Q: The target is a phosphatase from Bacteroidota.

Target sequence: MTQPIKAIIFDLDGVIIDSNPAIVAFWSHWANHYGFDLTQDMILEWVYGRKVTATIEGLFSFTTQDQQHTIKEAGYAFDAAMHPTGIEGVQEFVEALKALDFPRGVATSSHKERMEQMLQRIGLPHHFEYSITAHDVQKGKPDPEPYLKMAAKLGMEPSNCLVFEDAISGVQSAIATGMTCIGIGNQLTAQSLLNEGAKEVIENFRSLTIEDAVMLTSNGFGYQLLL

Starting minibinder: NSSSSEELSELLEGVKDEFPELVERFEEFKDEIDEGIVDYYLSKYEKGIFTKEDVLEFADYIGENYPEDVQDLLMDILILMIKKNQQ

In silico complex, binder last:
Amino acid sequence: MTQPIKAIIFDLDGVIIDSNPAIVAFWSHWANHYGFDLTQDMILEWVYGRKVTATIEGLFSFTTQDQQHTIKEAGYAFDAAMHPTGIEGVQEFVEALKALDFPRGVATSSHKERMEQMLQRIGLPHHFEYSITAHDVQKGKPDPEPYLKMAAKLGMEPSNCLVFEDAISGVQSAIATGMTCIGIGNQLTAQSLLNEGAKEVIENFRSLTIEDAVMLTSNGFGYQLLL
Amino acid sequence: NSSSSEELSELLEGVKDEFPELVERFEEFKDEIDEGIVDYYLSKYEKGIFTKEDVLEFADYIGENYPEDVQDLLMDILILMIKKNQQ
């Protein structure tokens, strides 16, 4: 028995682009600079899926406003110099959805310019009908606002949307709307995503196939793409 | 040295209409900037080999060696250089 869906919504970092190692390196640098180690618990709670300002508030609140400004500016420079690859299988999966004319969007905690730049670098510059970026929301993930606004842009009820997310805050955001969420994770992150309500976790987009408008995951779950 | 500062000045002159305040800030502080660091990053920029790790090394160096207003200037210039190289 398959679950019907009418749209798929993607997070950017850790879902479309394999940027998380670089993001962790960035924040590990600043943690070491200010005299502490960035632990896995800090990464899961405050780094993955978070806006820069949220990470600073969560892990670097003891720094001055001028120090925080330097971190933010270094982040913009770091992003401009970053060249991540796509998460394995993502280009083929998005192309398959495009070939079916299946509704798809991106909901990211980053700014629009960064999203566009990264999508272009991995060969997906015009592959998503709609986006929700940091500018489009008052409250970011884990607040449900980004996914609720995406559902509205798609013209879909949340119950008909499927979300791919790699971060606790993103899963929390999606689940709060009533959307189904598939986690993108590994042995270090999968249980945390399941604990937050992800229906299942897959490693990357090689873990799923689309045949006859049914998306089947390597975990044996099926999703009917309602065309 | 003076040639590296002139190359950076020429780059900034080319964007003066878009970023007049950045150019003004550079002229105010340019005598305080170590020519060696300018030469190093300008060379990497010209060769197209400037990396995200270079950003972090640069941030460490400027944080240890300059007051905050010069740090902000140098980081703003770095962002501009990276964006022009990426186009």
């Amino acid at each position: 028995m398959t679950q019907p869906i009418k749209a798929i919504i993607f997070d950017l970092d850790g879902v479309i682009i394999d940027s998380n190692p670089a993001i962790v390196a960035f924040w590990s640098h600043w943690a070491n600079h200010y005299g502490f180690d960035l632990t896995q618990d800090m990464i899961l709670e405050w780094v993955y899926g978070r806006k820069v300002t949220a990470t600073i508030e969560g892990l670097f609140s003891f720094t001055t406003q001028d120090q925080q400004h330097t971190i933010k500016e270094a982040g913009y420079a770091f992003d401009a110099a970053m060249h991540p690859t796509g998460i394995e299988g993502v280009q083929e999966f998005v192309e398959a959805l495009k070939a079916l004319d299946f509704p798809r969007g991106v909901a990211t905690s980053s700014h629009k310019e960064r999203m566009e730049q990264m999508l272009q670098r991995i060969g997906l510059p015009h592959h998503f009908e709609y986006s929700i970026t940091a500018h489009d929301v008052q409250k970011g993930k884990p607040d449900p606002e980004p996914y609720l606004k995406m559902a509205a842009k798609l013209g879909m009820e949340p119950s008909n949307c499927l979300v791919f997310e790699d971060a606790i805050s993103g899963v929390q955001s999606a689940i709060a709307t009533g959307m189904t969420c598939i986690g993108i994770g590994n042995q270090l992150t999968a249980q945390s995503l399941l604990n937050e309500g992800a229906k299942e976790v897959i490693e990357n987009f090689r873990s799923l196939t689309i045949e006859d408008a049914v998306m089947l995951t390597s975990n044996g779950f099926g999703y009917q793409l309602l065309l | 040295n003076s040639s590296s500062s002139e190359e950076l000045s020429e780059l900034l002159e080319g964007v003066k209409d878009e970023f007049p305040e950045l150019v003004e800030r550079f002229e105010e502080f340019k005598d305080e900037i170590d020519e060696g660091i300018v030469d190093y990053y300008l060379s990497k920029y010209e060769k197209g080999i400037f990396t995200k790790e270079d950003v972090l090394e640069f941030a460490d160096y400027i944080g240890e060696n300059y007051p905050e207003d010069v740090q902000d200037l140098l980081m703003d210039i770095l962002i501009l250089m990276i964006k022009k190289n990426q186009q």

A: All structures and binding effects here are computed predictions, not laboratory measurements.

Q: The first step substitutes V55E, A59L, D60G and D76F in the binder. Val55 touches target Ala74, Ala77 and Phe78, Ala59 meets target Trp30, Asp60 hydrogen-bonds to target His29, and Asp76 sits near the like charge of target Glu73. What happens?

A: Predicted affinity falls, and the binder has no reliable placement. Putting a charge in Val55's nonpolar patch and removing Asp60's side chain are both plausible causes.

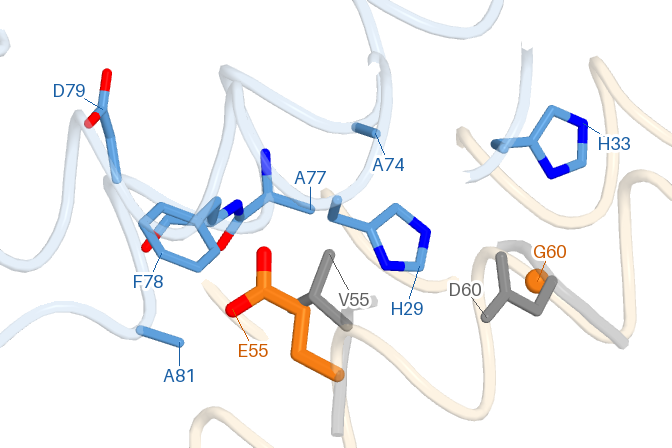
V55E and D60G overlaid on the earlier pose near target His29, Ala77 and Phe78, with old side chains gray, new ones orange and target residues blue. The close-ups each come from a single predicted structure, whose polar contacts are dashed; a bond that most other predictions lack is treated as absent in the text.

Q: Next come L56W, M75F, D76E and I79Y. Leu56 lies against target Phe26, His29 and Phe78, while Met75, Asp76 and Ile79 gather around target Glu73.

A: Computed affinity drops, leaving the pose uncertain. The added aromatic rings may be too bulky.

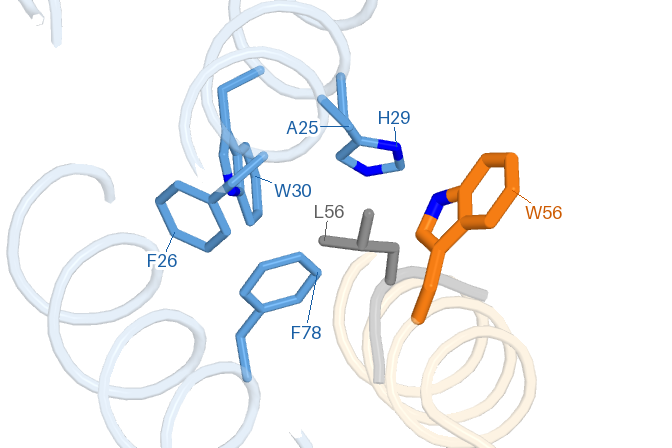
L56W overlaid on the earlier pose, near target Phe26, His29 and Phe78.

Q: What about L56M, A59L, L78A and Q86E? Leu56 and Ala59 face the target's aromatic rings, Leu78 grazes target Ala77, and Gln86 hydrogen-bonds to target His83, Arg121 and the Ala80 backbone.

A: Predicted affinity falls, with no dependable pose. Lost nonpolar fit or disturbed hydrogen bonds could be responsible.

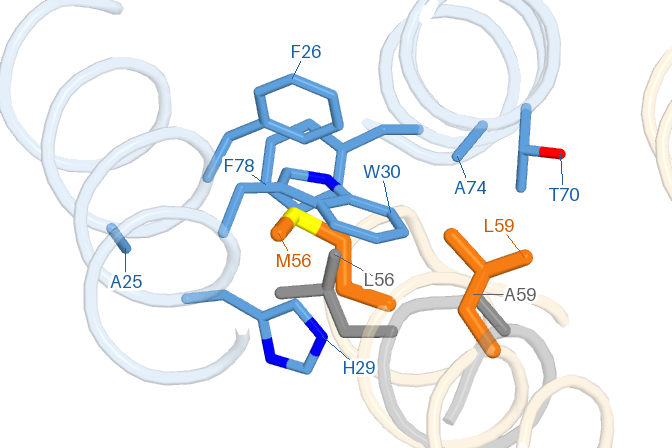
L56M and A59L overlaid on the earlier pose, near target Phe26, Trp30 and Phe78.

Q: And L56S with I82M? Leu56 has the same aromatic neighbors, and Ile82 covers target Ala77, Ala80 and Ala81.

A: The pair lowers predicted affinity, and the placement is unclear. Small, polar serine probably covers those rings poorly, though methionine may contribute.

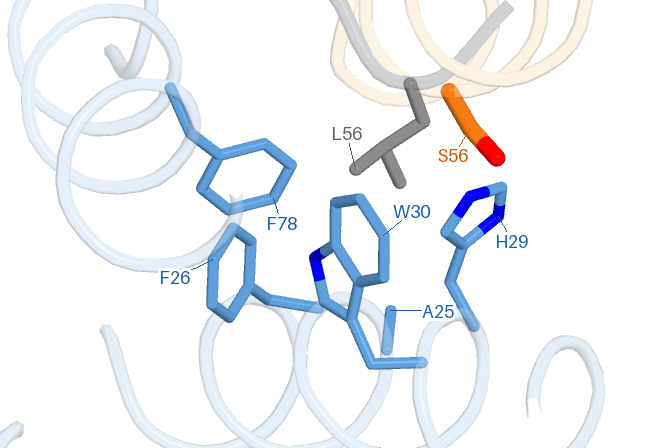
L56S overlaid on the earlier pose, near target Phe26, His29 and Phe78.

Q: Binder Glu68 touches target Asp66, another acid. What does E68K do?

A: Predicted affinity falls, and no trustworthy pose emerges. Opposite charges should attract, so the contacts leave this unexplained.

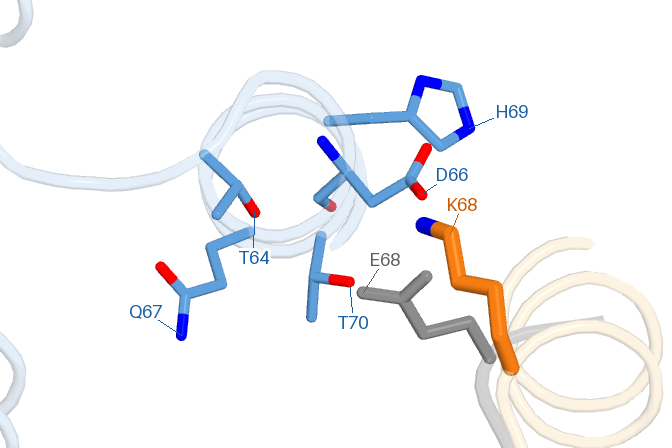
E68K overlaid on the earlier pose, near target Asp66 and His69.

Q: Binder Asp60 hydrogen-bonds to target His29. How does D60T fare?

A: Predicted affinity rises sharply, making this the incumbent, the design that later steps build on. Thr60 keeps the bond and also touches target His33, which gains a hydrogen bond from binder Glu64. Binder Glu68 shifts from target Asp66 to His69. Threonine probably suits these histidines by offering a hydroxyl and a methyl group without a charge.

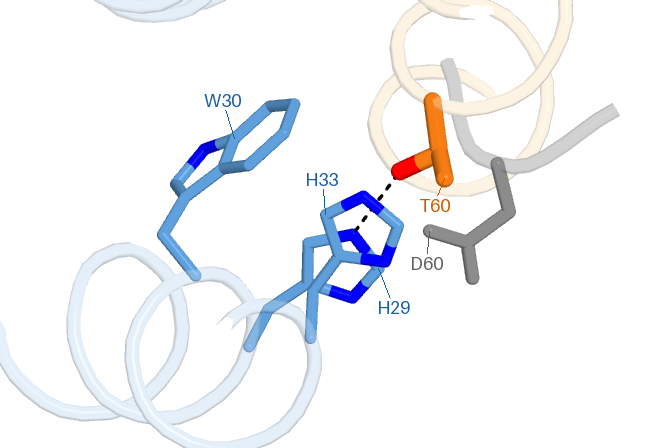
D60T beside target His29, Trp30 and His33.

Q: Now take Y45F, K52A, T60S and Q86S. Tyr45 has no lasting target contact, Lys52 touches target Ala22 and Phe78, Thr60 meets target His29 and His33, and Gln86 bonds to target Ala80 and His83.

A: There is a large fall in predicted affinity. Ser60 keeps its hydrogen bond, but binder Ala52 reaches only target Phe78, binder Val55 loses that ring, and Ser86 loses steady contact. The shortened side chains at 52 and 86 are likely contributors.

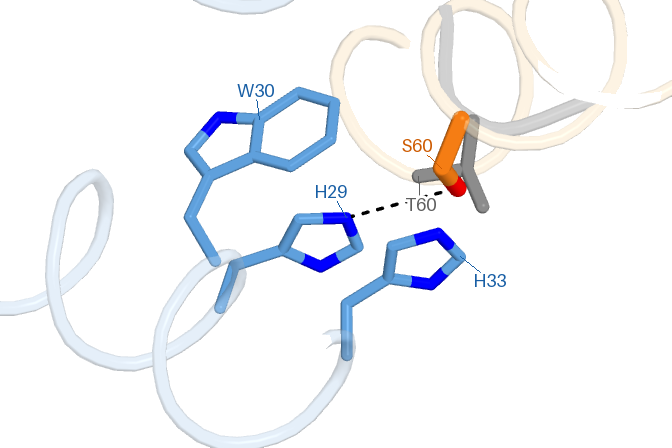
T60S beside target His29, Trp30 and His33.

Q: What of E64K and E68D? Glu64 hydrogen-bonds to target His33, and Glu68 touches target His69 near Asp66.

A: Computed affinity falls steeply, and the pose becomes unreliable. Lysine cannot accept a hydrogen bond as glutamate can, and aspartate shortens the reach at 68, so either could matter.

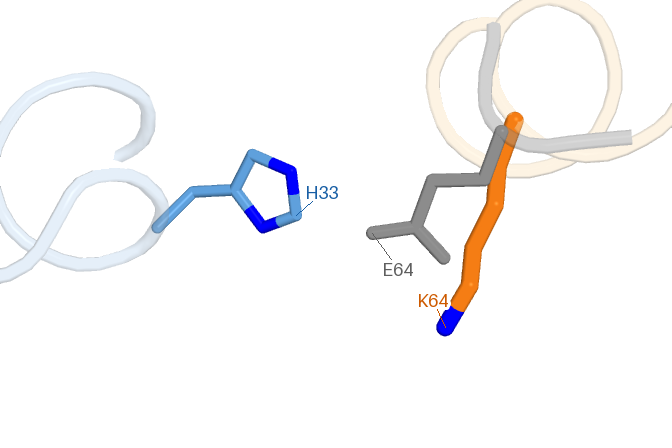
E64K overlaid on the earlier pose, near target His33.

Q: And L56N with E64L? Leu56 rests on target Phe26, His29 and Phe78, and Glu64 bonds to target His33.

A: Predicted affinity is far lower, without a credible placement. The pair probably mismatches both sites, making a nonpolar contact polar and removing a hydrogen-bonding group.

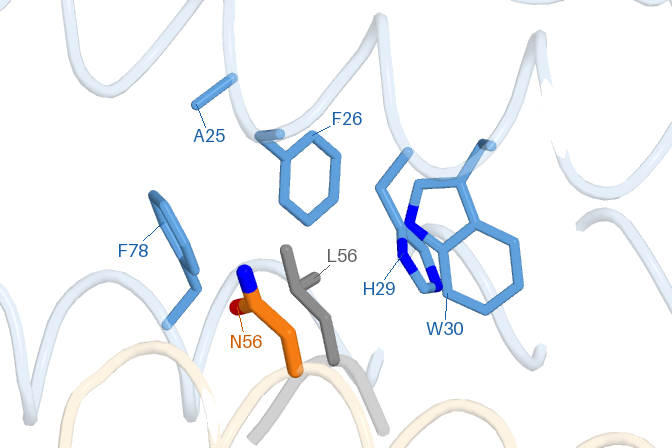
L56N overlaid on the earlier pose, near target Phe26, His29 and Phe78.

Q: Consider K52L and M75I. Lys52 touches target Ala22 and Phe78, and Met75 touches target Glu73 and Ala74.

A: Predicted affinity rises, and this becomes the incumbent. Leu52 contacts target Phe78, Ala81 and Met82, Ile75 contacts target Glu73 and Ala77, and binder Leu78 settles against Ala77 too. Leucine plausibly suits its greasy patch better than charged lysine, but neither substitution is tested alone.

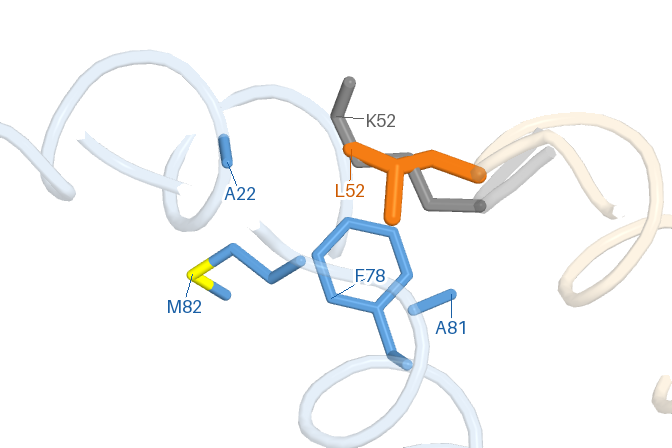
K52L beside target Ala22, Phe78, Ala81 and Met82.

Q: How about L56H, I75V, L78A and I79T? Leu56 meets the target's aromatic cluster, and the other three all touch target Ala77.

A: A large drop in predicted affinity follows, with no well-defined pose. Each replacement is smaller or more polar, which likely weakens hydrophobic contact.

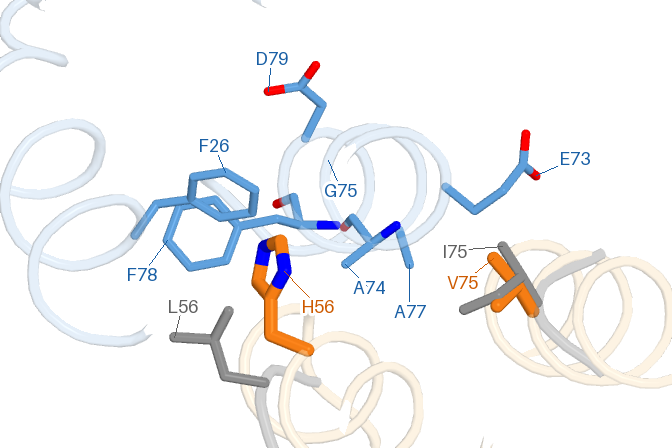
L56H and I75V overlaid on the earlier pose, near target Phe26, Ala77 and Phe78.

Q: What about E64D and Q71L? Glu64 hydrogen-bonds to target His33, and Gln71 to target Thr70.

A: Predicted affinity holds about level, so the incumbent stays. Asp64 keeps the bond, while Leu71 trades its bond for contact with target Thr70 and Glu73, perhaps an even exchange.

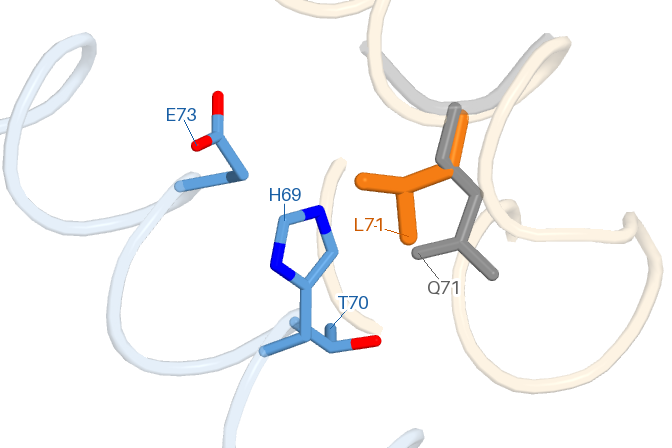
Q71L beside target His69, Thr70 and Glu73.

Q: Suppose E64D and Q71L, at those same hydrogen-bonding sites, come with Y41L and A59T. Tyr41 has no stable target contact, and Ala59 touches target Trp30 and Ala74.

A: Computed affinity rises, and all four carry into the new incumbent. Asp64 bonds to target His33, Leu71 touches target Thr70, Thr59 retains only target Ala74, and Leu41 still makes no steady contact. The previous step points to Y41L, A59T or their interplay with the pair, but the contacts do not show why.

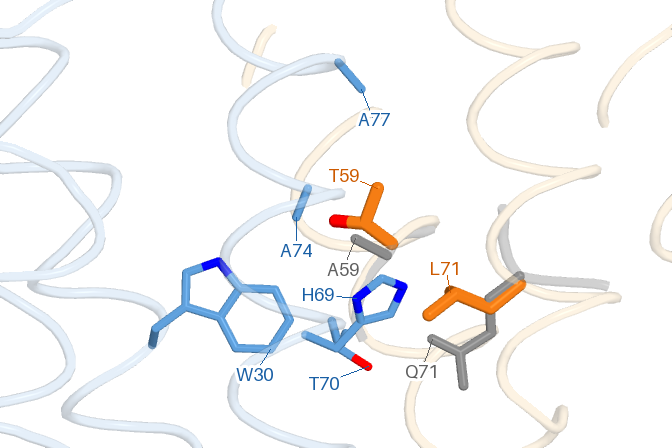
A59T and Q71L near target Trp30, Thr70 and Ala74.

Q: Next are V55M and T59F. Val55 touches target Ala77 and Phe78, and Thr59 touches target Ala74.

A: Predicted affinity falls heavily. Phe59 spreads across target Trp30, Ala74, Ala77 and Phe78, but Met55 loses Phe78 and binder Leu52 loses target Met82. The extra bulk may push neighbors out of position despite the added contact.

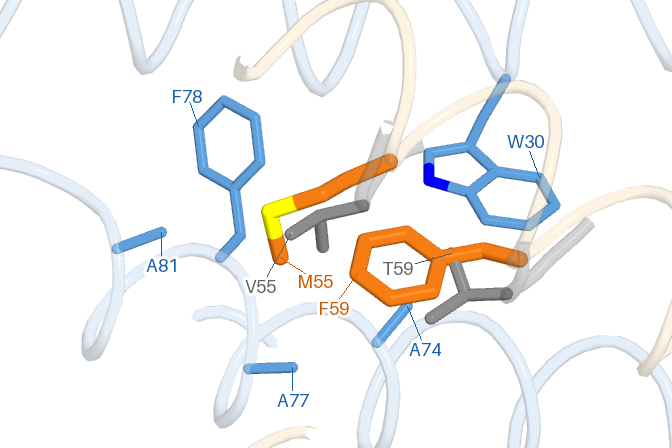
T59F and V55M near target Trp30, Ala77 and Phe78.

Q: Binder Leu78 rests on target Ala77. What does L78F do?

A: Predicted affinity is essentially unchanged, and the incumbent remains. The ring only brushes Ala77, suggesting a peripheral position.

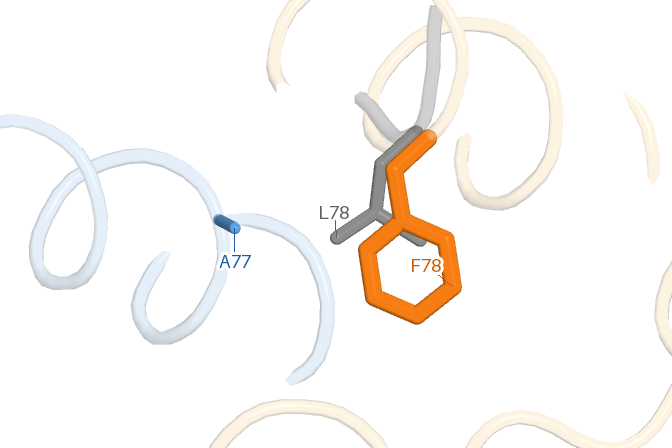
L78F beside target Ala77.

Q: And L52A with L56R? Leu52 contacts target Phe78, Ala81 and Met82, and Leu56 contacts target Phe26, His29 and Phe78.

A: Together they reduce predicted affinity. Ala52 loses steady contact, Arg56 keeps only target His29, and binder Val55 also leaves target Phe78. Uncovering that ring is a likely cost.

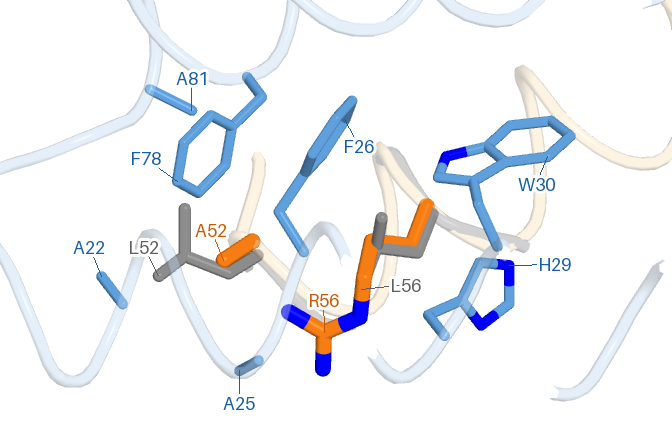
L56R and L52A near target Phe26, His29 and Phe78.

Q: What about F50I, L52W, V55M and I82L? Phe50 skims target Ala81, Leu52 and Val55 share target Phe78, and Ile82 touches target Ala80 and Ala81.

A: Predicted affinity falls a long way. Ile50 and Leu82 keep similar contacts, but Trp52 swaps target Ala81 and Met82 for Ala22 and Ala25, and Met55 again loses target Phe78. Poor fit of the larger side chains seems likely.

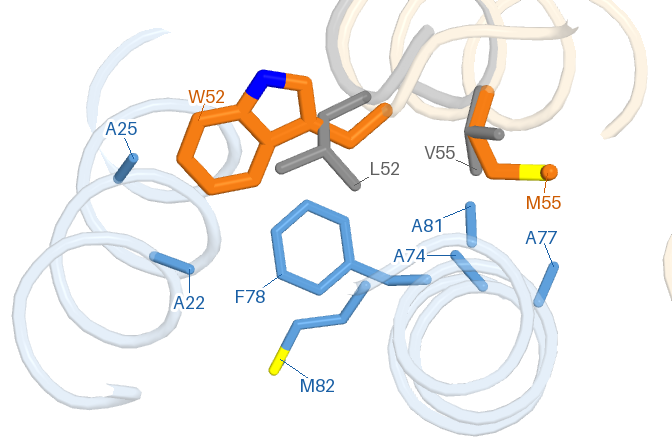
L52W and V55M near target Ala22, Phe78 and Met82.

Q: How does L78H fare, replacing the leucine against target Ala77?

A: Predicted affinity hardly moves, so it is not kept. Histidine makes only glancing contact with Ala77, again suggesting a tolerant edge position.

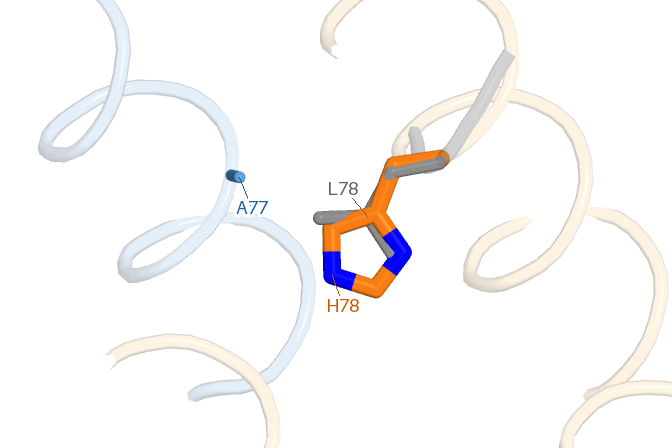
L78H beside target Ala77.

Q: Which design comes out best?

A: The incumbent carrying Y41L, K52L, A59T, D60T, E64D, Q71L and M75I. Its predicted affinity is far above the start's, and its interface is modelled with confidence.

Final sequence: NSSSSEELSELLEGVKDEFPELVERFEEFKDEIDEGIVDYLLSKYEKGIFTLEDVLEFTTYIGDNYPEDVLDLLIDILILMIKKNQQ

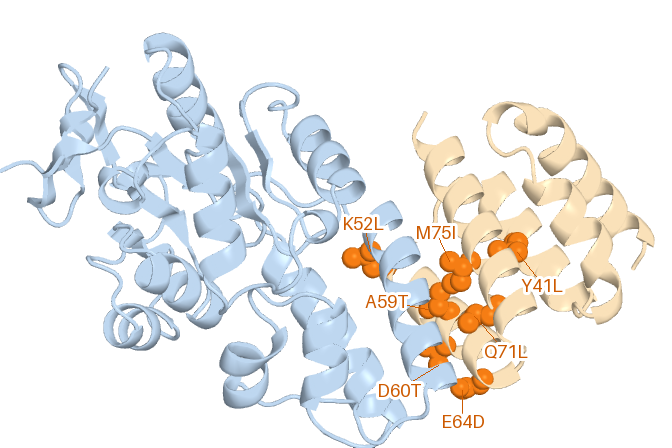
The final complex, with the target pale blue, the binder pale orange and changed side chains as orange spheres.

Q: What does this target want from a binder?

A: The predictions favor medium-sized aliphatic side chains around target Phe78, supplied by binder Leu52, Val55 and Leu56. Binder Ile75, Ile79 and Ile82 extend this contact along the target helix from Glu73 to Ala81, and position 59 appears to suit a small residue.

Among the polar contacts, binder Thr60 against target His29 and His33 brings the clearest predicted gain. The favored designs also keep an acid at binder position 64 for target His33, and Gln86 for target Ala80, His83 and Arg121. Binder position 78 accepts leucine, phenylalanine or histidine.

The predictions discourage extra bulk at binder positions 52, 55 and 59, alanine at 52, and replacing Leu56, although all that evidence comes from combined substitutions. They also disfavor lysine at binder position 68, despite the target acid nearby.